# A helical minibinder against Acinetobacter N-acetylglutamate synthase

The surface that the binder covered on N-acetylglutamate synthase from Acinetobacter was made of several loops and the strands beside them. It combined a nonpolar patch of phenylalanine, valine and alanine with glycine backbone and a more polar stretch bearing aspartate, asparagine and serine. The binder, a 94-residue minibinder, lay against this surface with its second and third helices. All structures and binding outcomes described here were computational predictions, and none was measured experimentally.

Target sequence: MLNLLNNKVFMSVANTANGDVNSATRFYYNQKNGVVTATYSGGFVVKGSIIGKMLDEYNFEICYQHLTVAGELKAGHCKSKISLLDNDVIKIDETWKFLTGDQAEGTSELVEVVLN

Starting binder sequence: MSPEERRREREILAKRLEAIARRAGAALERLRASGSPAYDKNLADLGRSKRRLAELLRDPDGNLEHLAGALDMFEEEVAVAERQEEERERRRRQ

Computed backbone of the complex, before any changes:
């Protein structure tokens, strides 16, 4: 397994309108032994965390939770697909569903932030 | 923080929102005028962020530290839109 998500930072480049994430949100991912973890913040997210598992080399599944700027605690589930863009930049396509509140659903796209 | 201090701080944050929103408007106009393919998405995204922040700032009991952080993030969102148009202008000039 290539551990493609390990020590990677992502930003949102597309999200369904009901999400708390926008282009200012940053996701700090790790991957080890088939376990996916992350933290995220920015946009309307004060602090978020992720735990998940790899399903195969390019597909993974997570549970996430975060505190919004409005003071709401939200939790959800997401199925995600990894693809490689030019220069091996990583893209993640997400299909998410909140398990709290109105149980909104949506999609998002994350792209690896290439650090200088 | 006293109620009076909270009202003053909220007013400061509201004025800050207005300033960032004016920057957003200028960035959007440059994208529109240049025919940028990024215009429609930025219009929707920046508008949504502005409206959500305005709604949050109307809550007298809102967490001012979290709101200040969200304004920082809105400013970054605007900076992304500004960089998109700066790249197009640079390309046009060669």
């Amino acid at each position: 397994m290539l551990n493609l998500l390990n020590n990677k930072v992502f930003m949102s480049v597309a999200n369904t309108a009901n999400g708390d994430v926008n282009s200012a949100t940053r996701f700090y991912y790790n991957q080890k032994n088939g376990v996916v973890t992350a933290t995220y913040s920015g946009g309307f997210v004060v602090k978020g965390s992720i735990i998940g598992k790899m399903l195969d080399e390019y597909n993974f599944e997570i549970c996430y939770q975060h505190l919004t700027v409005a003071g709401e605690l939200k939790a959800g589930h997401c199925k995600s697909k990894i693809s490689l863009l030019d220069n091996d930049v990583i893209k993640i396509d997400e299909t998410w569903k909140f398990l709290t509140g109105d149980q909104a659903e949506g999609t998002s796209e994350l792209v690896e932030v290439v650090l200088n | 923080m006293s109620p009076e201090e909270r009202r003053r701080e909220r007013e400061i944050l509201a004025k800050r929102l207005e300033a960032i929103a004016r920057r957003a408007g200028a960035a959007l106009e440059r994208l529109r005028a240049s025919g940028s393919p990024a215009y429609d998405k930025n219009l929707a995204d920046l508008g949504r962020s502005k409206r959500r922040l305005a709604e949050l700032l109307r809550d007298p009991d809102g967490n001012l530290e979290h709101l200040a952080g969200a304004l920082d993030m809105f400013e970054e969102e605007v900076a992304v839109a500004e960089r998109q148009e700066e790249e197009r202008e640079r390309r046009r000039r060669q």

Each step applied one or two substitutions to the baseline, meaning the best design up to that point, and was judged against it. Substitutions were always in the binder, and residues of the target are identified as such.

## The nonpolar patch and its borders

The first step was H66L, which I read as a loss for predicted binding. In the starting design, H66 on helix 3 rested against target V46, whereas the variant could not be placed on the target with confidence. Leucine would ordinarily suit a valine neighbour, so the flat shape or polarity of the histidine ring may have mattered.

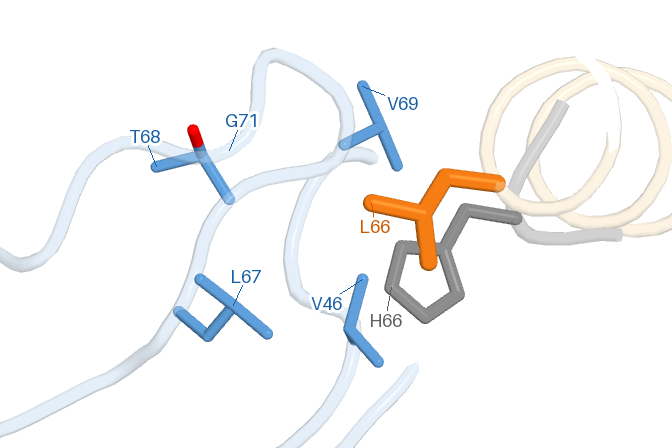
H66L near target V46, L67, T68 and V69, with the old side chain in gray, the new one in orange and target residues in blue. Here and below, any dashes link polar atoms that lie close in one sampled model; the description keeps to bonds found in a majority of the models.

The variant combining H66L with M73I had a far lower predicted affinity than the baseline. Binder M73 had lain across target A24, G42 and G43, and no reliable binding arrangement emerged after the change. The loss exceeded that of H66L alone, suggesting that isoleucine, which branches close to the backbone, fitted poorly against these small residues.

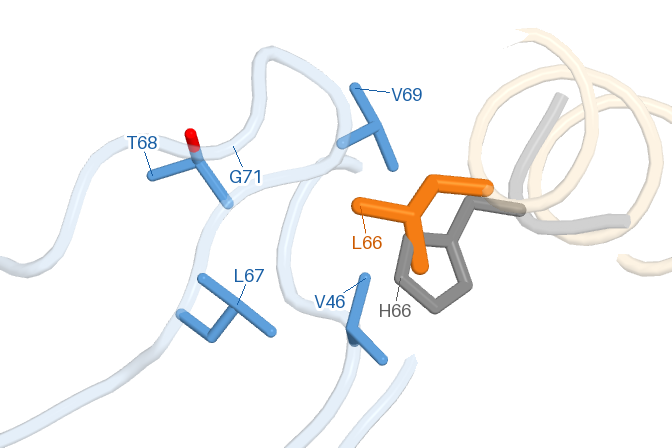
The H66L substitution of the pair, with target V46, T68 and V69.

When L56N was modelled, the complex was strongly destabilized. L56 on helix 2 had touched target F44, V69 and A70, spanning two loops of the nonpolar patch. The variant's placement was uncertain, but an amide there would probably have given up water without finding hydrogen-bond partners in return.

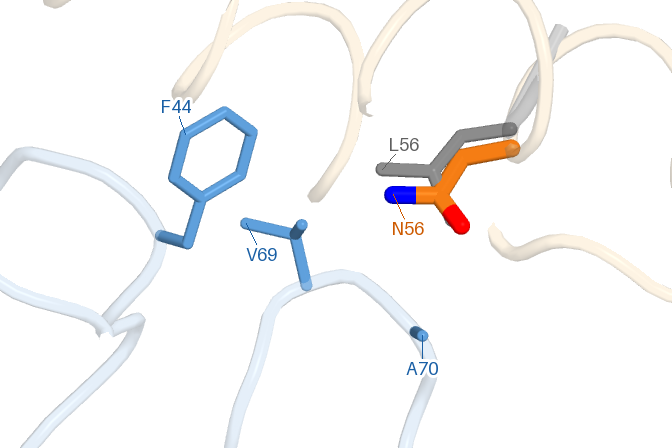
L56N beside target F44, V69 and A70.

With K41E applied, binding was predicted to be greatly reduced. Binder K41 had formed a hydrogen bond to the backbone of target V13, in a strand. Glutamate is shorter, opposite in charge and unable to donate such a bond, which may explain why no dependable complex was obtained.

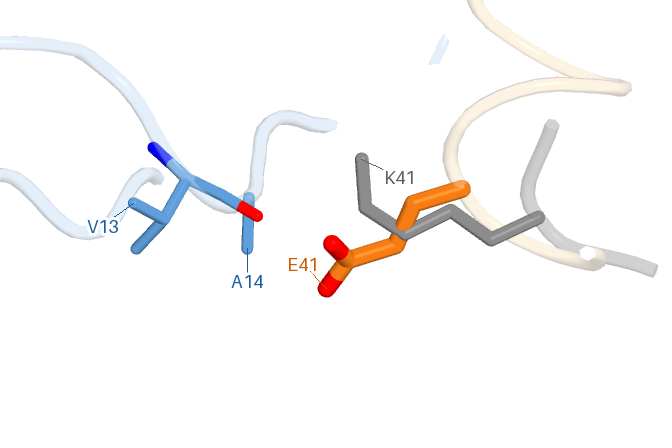
K41E with target V13 and A14.

The computed effect of L53R was a large reduction in binding. L53 had been among the helix 2 side chains gathered around target F44, and the arginine variant had no well-defined position on the target. Burying a charge in this largely nonpolar cluster was the likely cost.

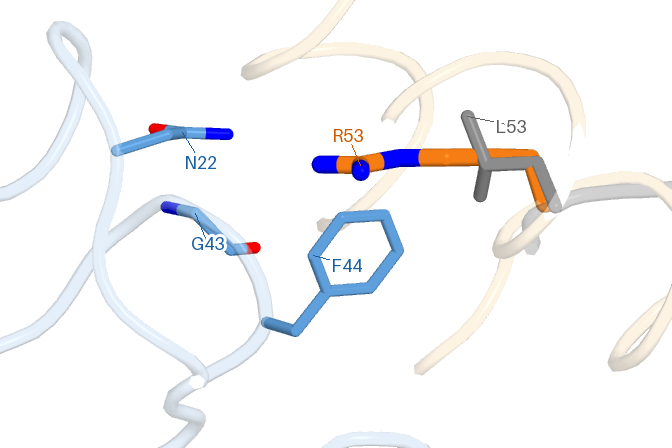
L53R, superimposed on the earlier design's pose, with target N22, G43 and F44.

## Around the polar loop and target V69

I took R48V to be a loss for predicted binding. Binder R48 had reached target A17, while the valine variant gave no trustworthy contacts to compare. Valine may have been too short to span the gap, and it is also less favourable in a helix. The starting design remained the baseline.

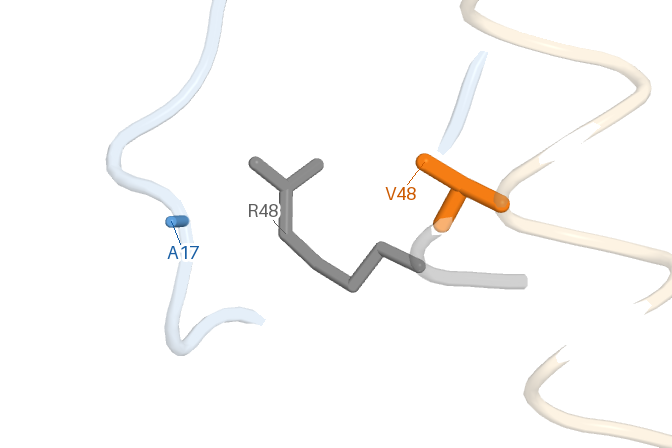
R48V next to target A17.

For the variant carrying R48Y and V80Y, predicted affinity was far higher. Y48 lay against target G19 instead of A17. On helix 3, V80 had only grazed target S23, whereas Y80 settled against both S23 and M11 of the target. The broad rings plausibly covered more surface, although neither substitution was tested alone. The gain came even though binder R52 lost its salt bridge to target D20 and binder L56 lost contact with target V69; R52 also ceased to lie near the like charge of target K74. This variant became the baseline.

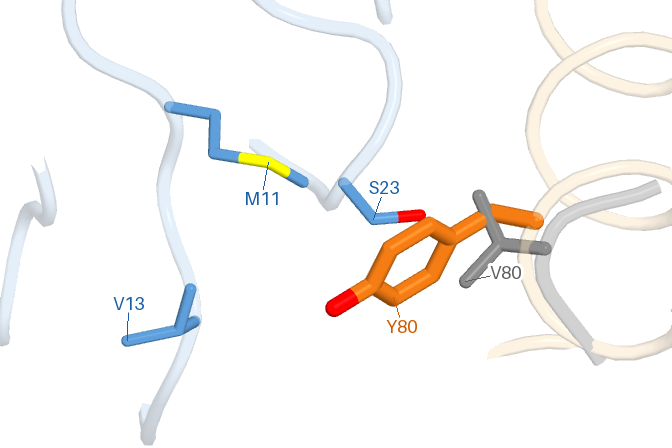
V80Y, one substitution of the pair, with target M11, V13 and S23.

Modelling L56K together with L67W destabilized the complex severely. In the new baseline, binder L56 met target F44 and A70, and binder L67 met target V69. The variant could not be docked convincingly. A charge in the nonpolar patch, an oversized indole ring or both could have been responsible.

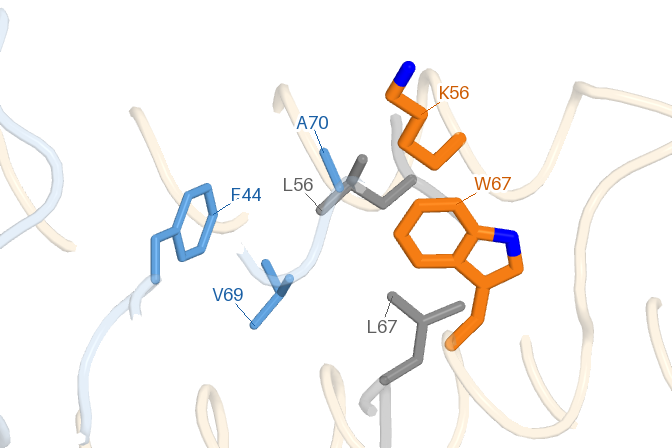
L56K and L67W with target F44, V69 and A70.

With E77H in place, the expected binding was much weaker. Binder E77 had leaned on target N22 and formed a hydrogen bond with it, while H77 made both kinds of contact with target S23 instead. Binder D45 and S49 gained hydrogen bonds to target S23 and N22, respectively, and binder K41 came against target V13, but binder M73 lost target A24 and G43. The new contacts apparently did not repay the loss of the original fit.

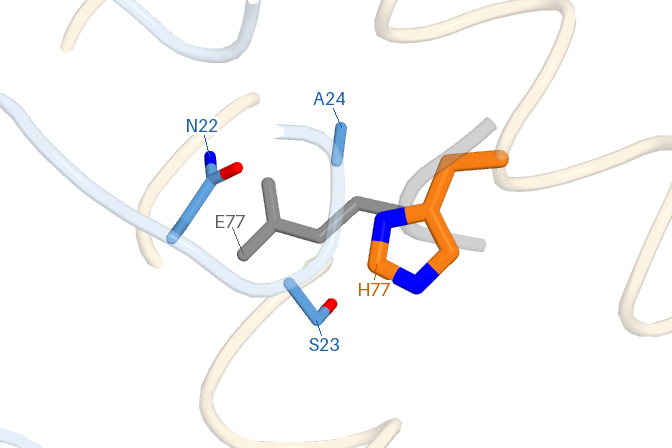
E77H with target N22, S23 and A24.

## The strand contact and the middle of the interface

Judged against the baseline, K41I brought a large reduction in predicted binding. Binder K41 at this stage rested on target A14, and isoleucine left the binding mode unresolved. Hydrocarbon alone seemed insufficient, pointing to a need for the reach or the charged tip of lysine.

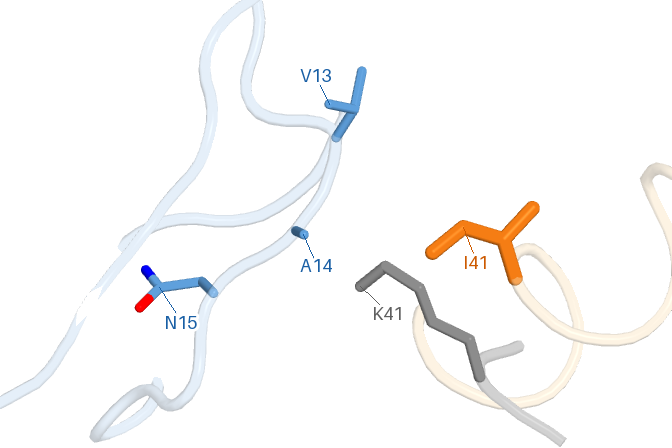
K41I alongside target V13, A14 and N15.

The pairing of K41Y with L53M was, in my reading, a heavy loss for modelled binding. It altered the side chains facing target A14 and F44, respectively, and produced no credible complex. Methionine is a conservative replacement for leucine, so the rigid tyrosine was the more obvious suspect, but this step could not separate them.

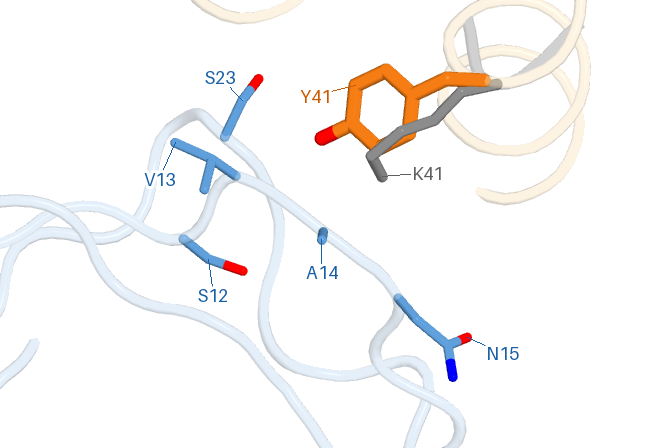
K41Y, overlaid on the earlier design's pose, with target V13, A14, N15 and S23.

Variant E77F showed far lower computed affinity than the baseline. Its placement was unreliable, and phenylalanine could not in any case have kept the side-chain hydrogen bond to target N22. Together with E77H, this suggested that the site preferred a flexible carboxylate to a ring, whether polar or not.

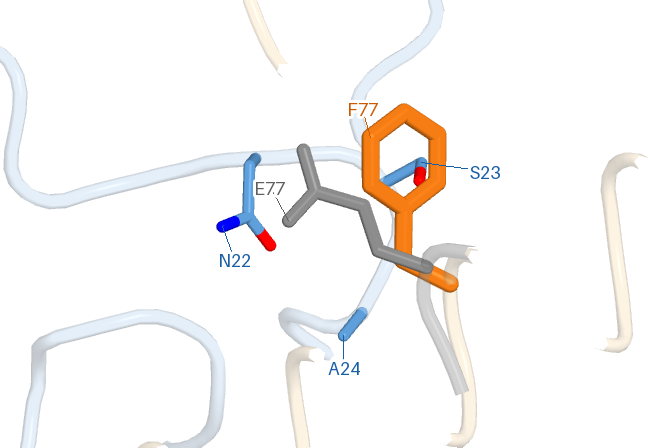
E77F, laid onto the earlier design's pose, with target N22, S23 and A24.

When S49L was modelled, the complex lost much of its stability. Binder S49 had sat against target F44, and the leucine variant found no settled orientation. Although an aromatic neighbour might seem to invite a larger hydrophobic residue, there was probably room only for a small one.

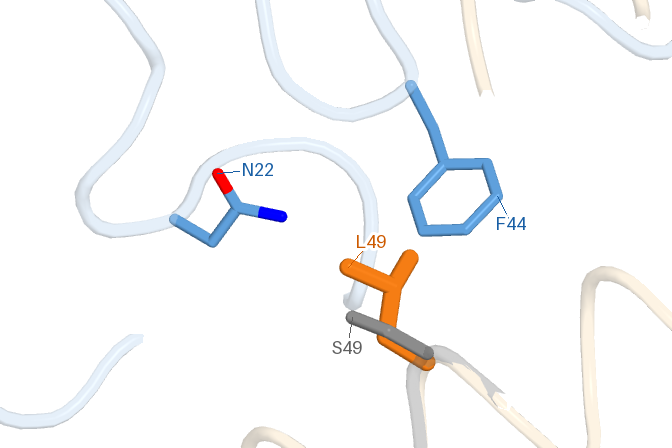
S49L, placed on the earlier design's pose, with target N22 and F44.

## The binder loop and the start of helix 3

With L67M applied, predicted binding fell sharply. Binder L67 had been in contact with target V69, and with methionine the binder's position became uncertain. That contact alone did not explain so large a response to so mild a substitution.

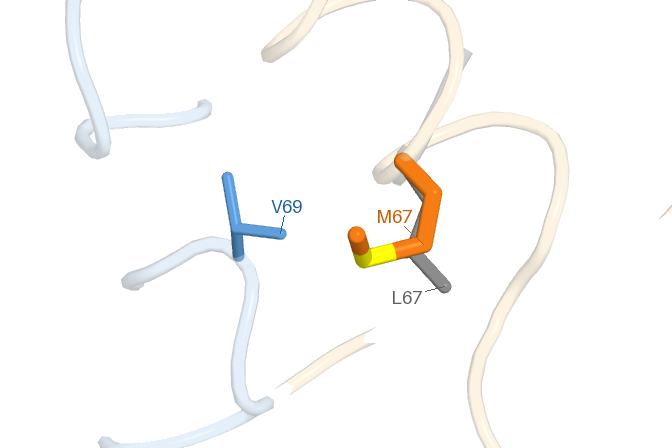
Binder substitution L67M beside target V69.

The effect of G62I on predicted binding was an improvement. G62, in the loop between helices 2 and 3, had made no consistent contact, and I62 only brushed target V69 and A70. Farther away, binder P37 and K41 gained contact with target V13, and binder A38 with target M11. Meanwhile, binder L67, M73 and E77 lost their packing against target V69, G43 and N22, respectively. The benefit may therefore have been indirect, with a stiffer loop adjusting how the helices sat. G62I was carried forward.

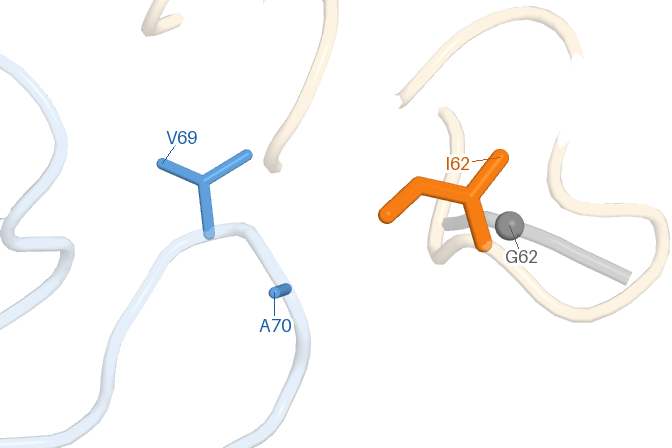
G62I with target V69 and A70.

I regarded L67D as a major loss for predicted binding. Binder L67 by then made only glancing contact with target V69, yet the aspartate variant could not be positioned reliably. Given the L67M result as well, the shape of leucine may have supported the binder's own helical packing, a role that a short, charged side chain would fill poorly.

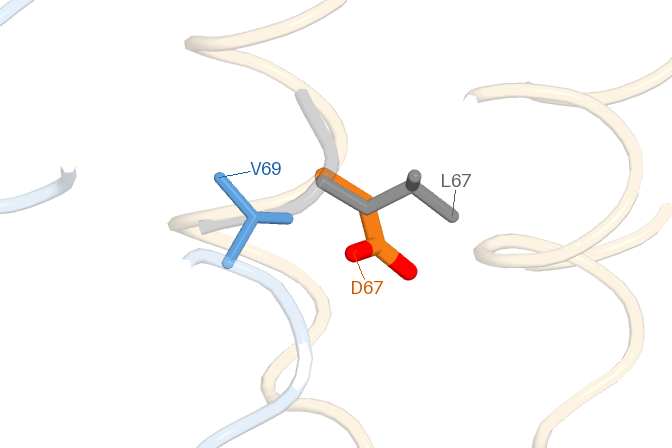
Binder substitution L67D, superimposed on the earlier design's pose, with target V69.

## Along the target backbone

Variant K41R had lower predicted affinity than the baseline. Binder K41 had lain along target V13 and A14 and formed a hydrogen bond to target N15, whereas R41 bonded to the backbone of target V13. Binder P37, A38 and D45 lost contact with target V13, M11 and N22, respectively, while binder M73, E77 and Y80 regained packing on target G43, N22 and M11. Positive charge alone was evidently not enough, and the bulkier tip may have shifted the binder's seating.

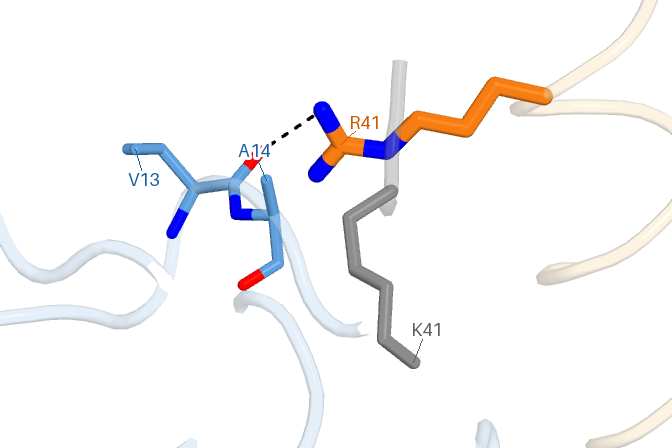
K41R with target V13 and A14, the old binder being laid onto the new pose.

When M73S was modelled, the complex was stabilized. Binder M73 had rested on target G42, whereas S73 sat against target G43 and formed a hydrogen bond to its backbone. Binder R52 gained a hydrogen bond to the backbone of target G19 and recovered its salt bridge with target D20, and binder E77 again packed against target N22. The contacts of binder P37 and K41 with target V13, and of binder A38 with target M11, were lost. Glycine leaves its backbone accessible, so a small hydroxyl side chain plausibly allowed a closer fit than methionine or isoleucine. M73S was retained.

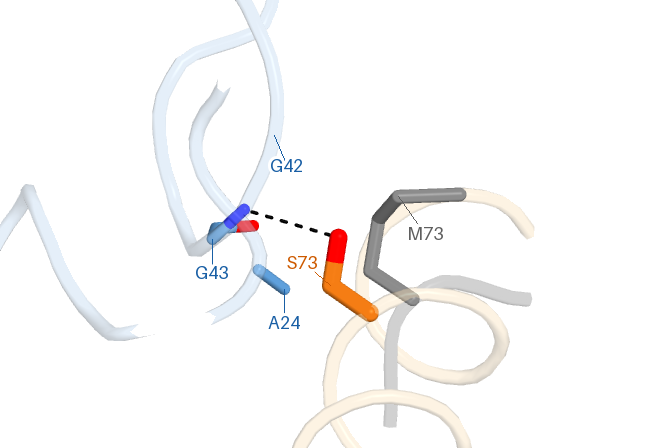
M73S with target A24, G42 and G43.

## The interface as a whole

The best design overall carried R48Y, G62I, M73S and V80Y. Its interface was modelled with confidence, and its predicted binding was far better than that of the starting design.

Final binder sequence: MSPEERRREREILAKRLEAIARRAGAALERLRASGSPAYDKNLADLGYSKRRLAELLRDPDINLEHLAGALDSFEEEVAYAERQEEERERRRRQ

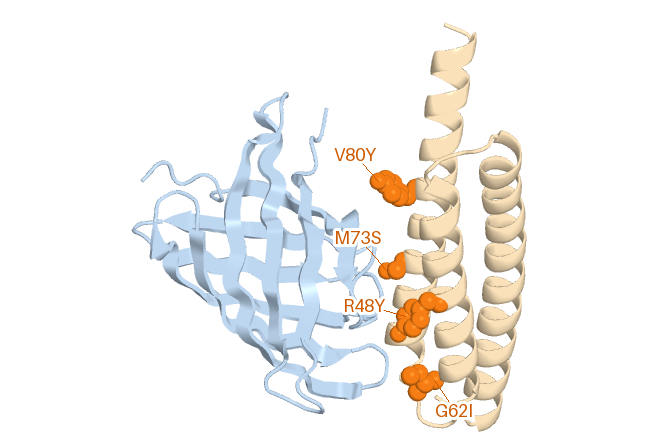
The whole final complex, with the target in pale blue, the binder in pale orange and the side chains that differ from the start as orange spheres.

The predictions favoured a closely fitted, mostly nonpolar centre around target F44 and V69. On the binder, this meant leucines at 53 and 56 and small residues at 49 and 70, with H66 alongside on target V46. Around that centre they favoured polar groups matched to specific partners: binder S73 to the backbone of target G43, binder E77 to target N22, and binder R52 to target G19 and D20. Tyrosines at binder positions 48 and 80, supported only as a pair, extended the interface over target G19, M11 and S23. Binder K41, I62 and L67 were also preferred, although none was among the main contacts of the final complex.

The predictions disfavoured charged or polar replacements for the binder leucines, added bulk at 49, rings at 77, valine at 48 and leucine at 66. Isoleucine at 73 also appeared unsuitable, though it was tested only in a pair. Even the conservative K41R and L67M lowered predicted binding, so side-chain length and shape seemed to matter on this surface as well as chemical class.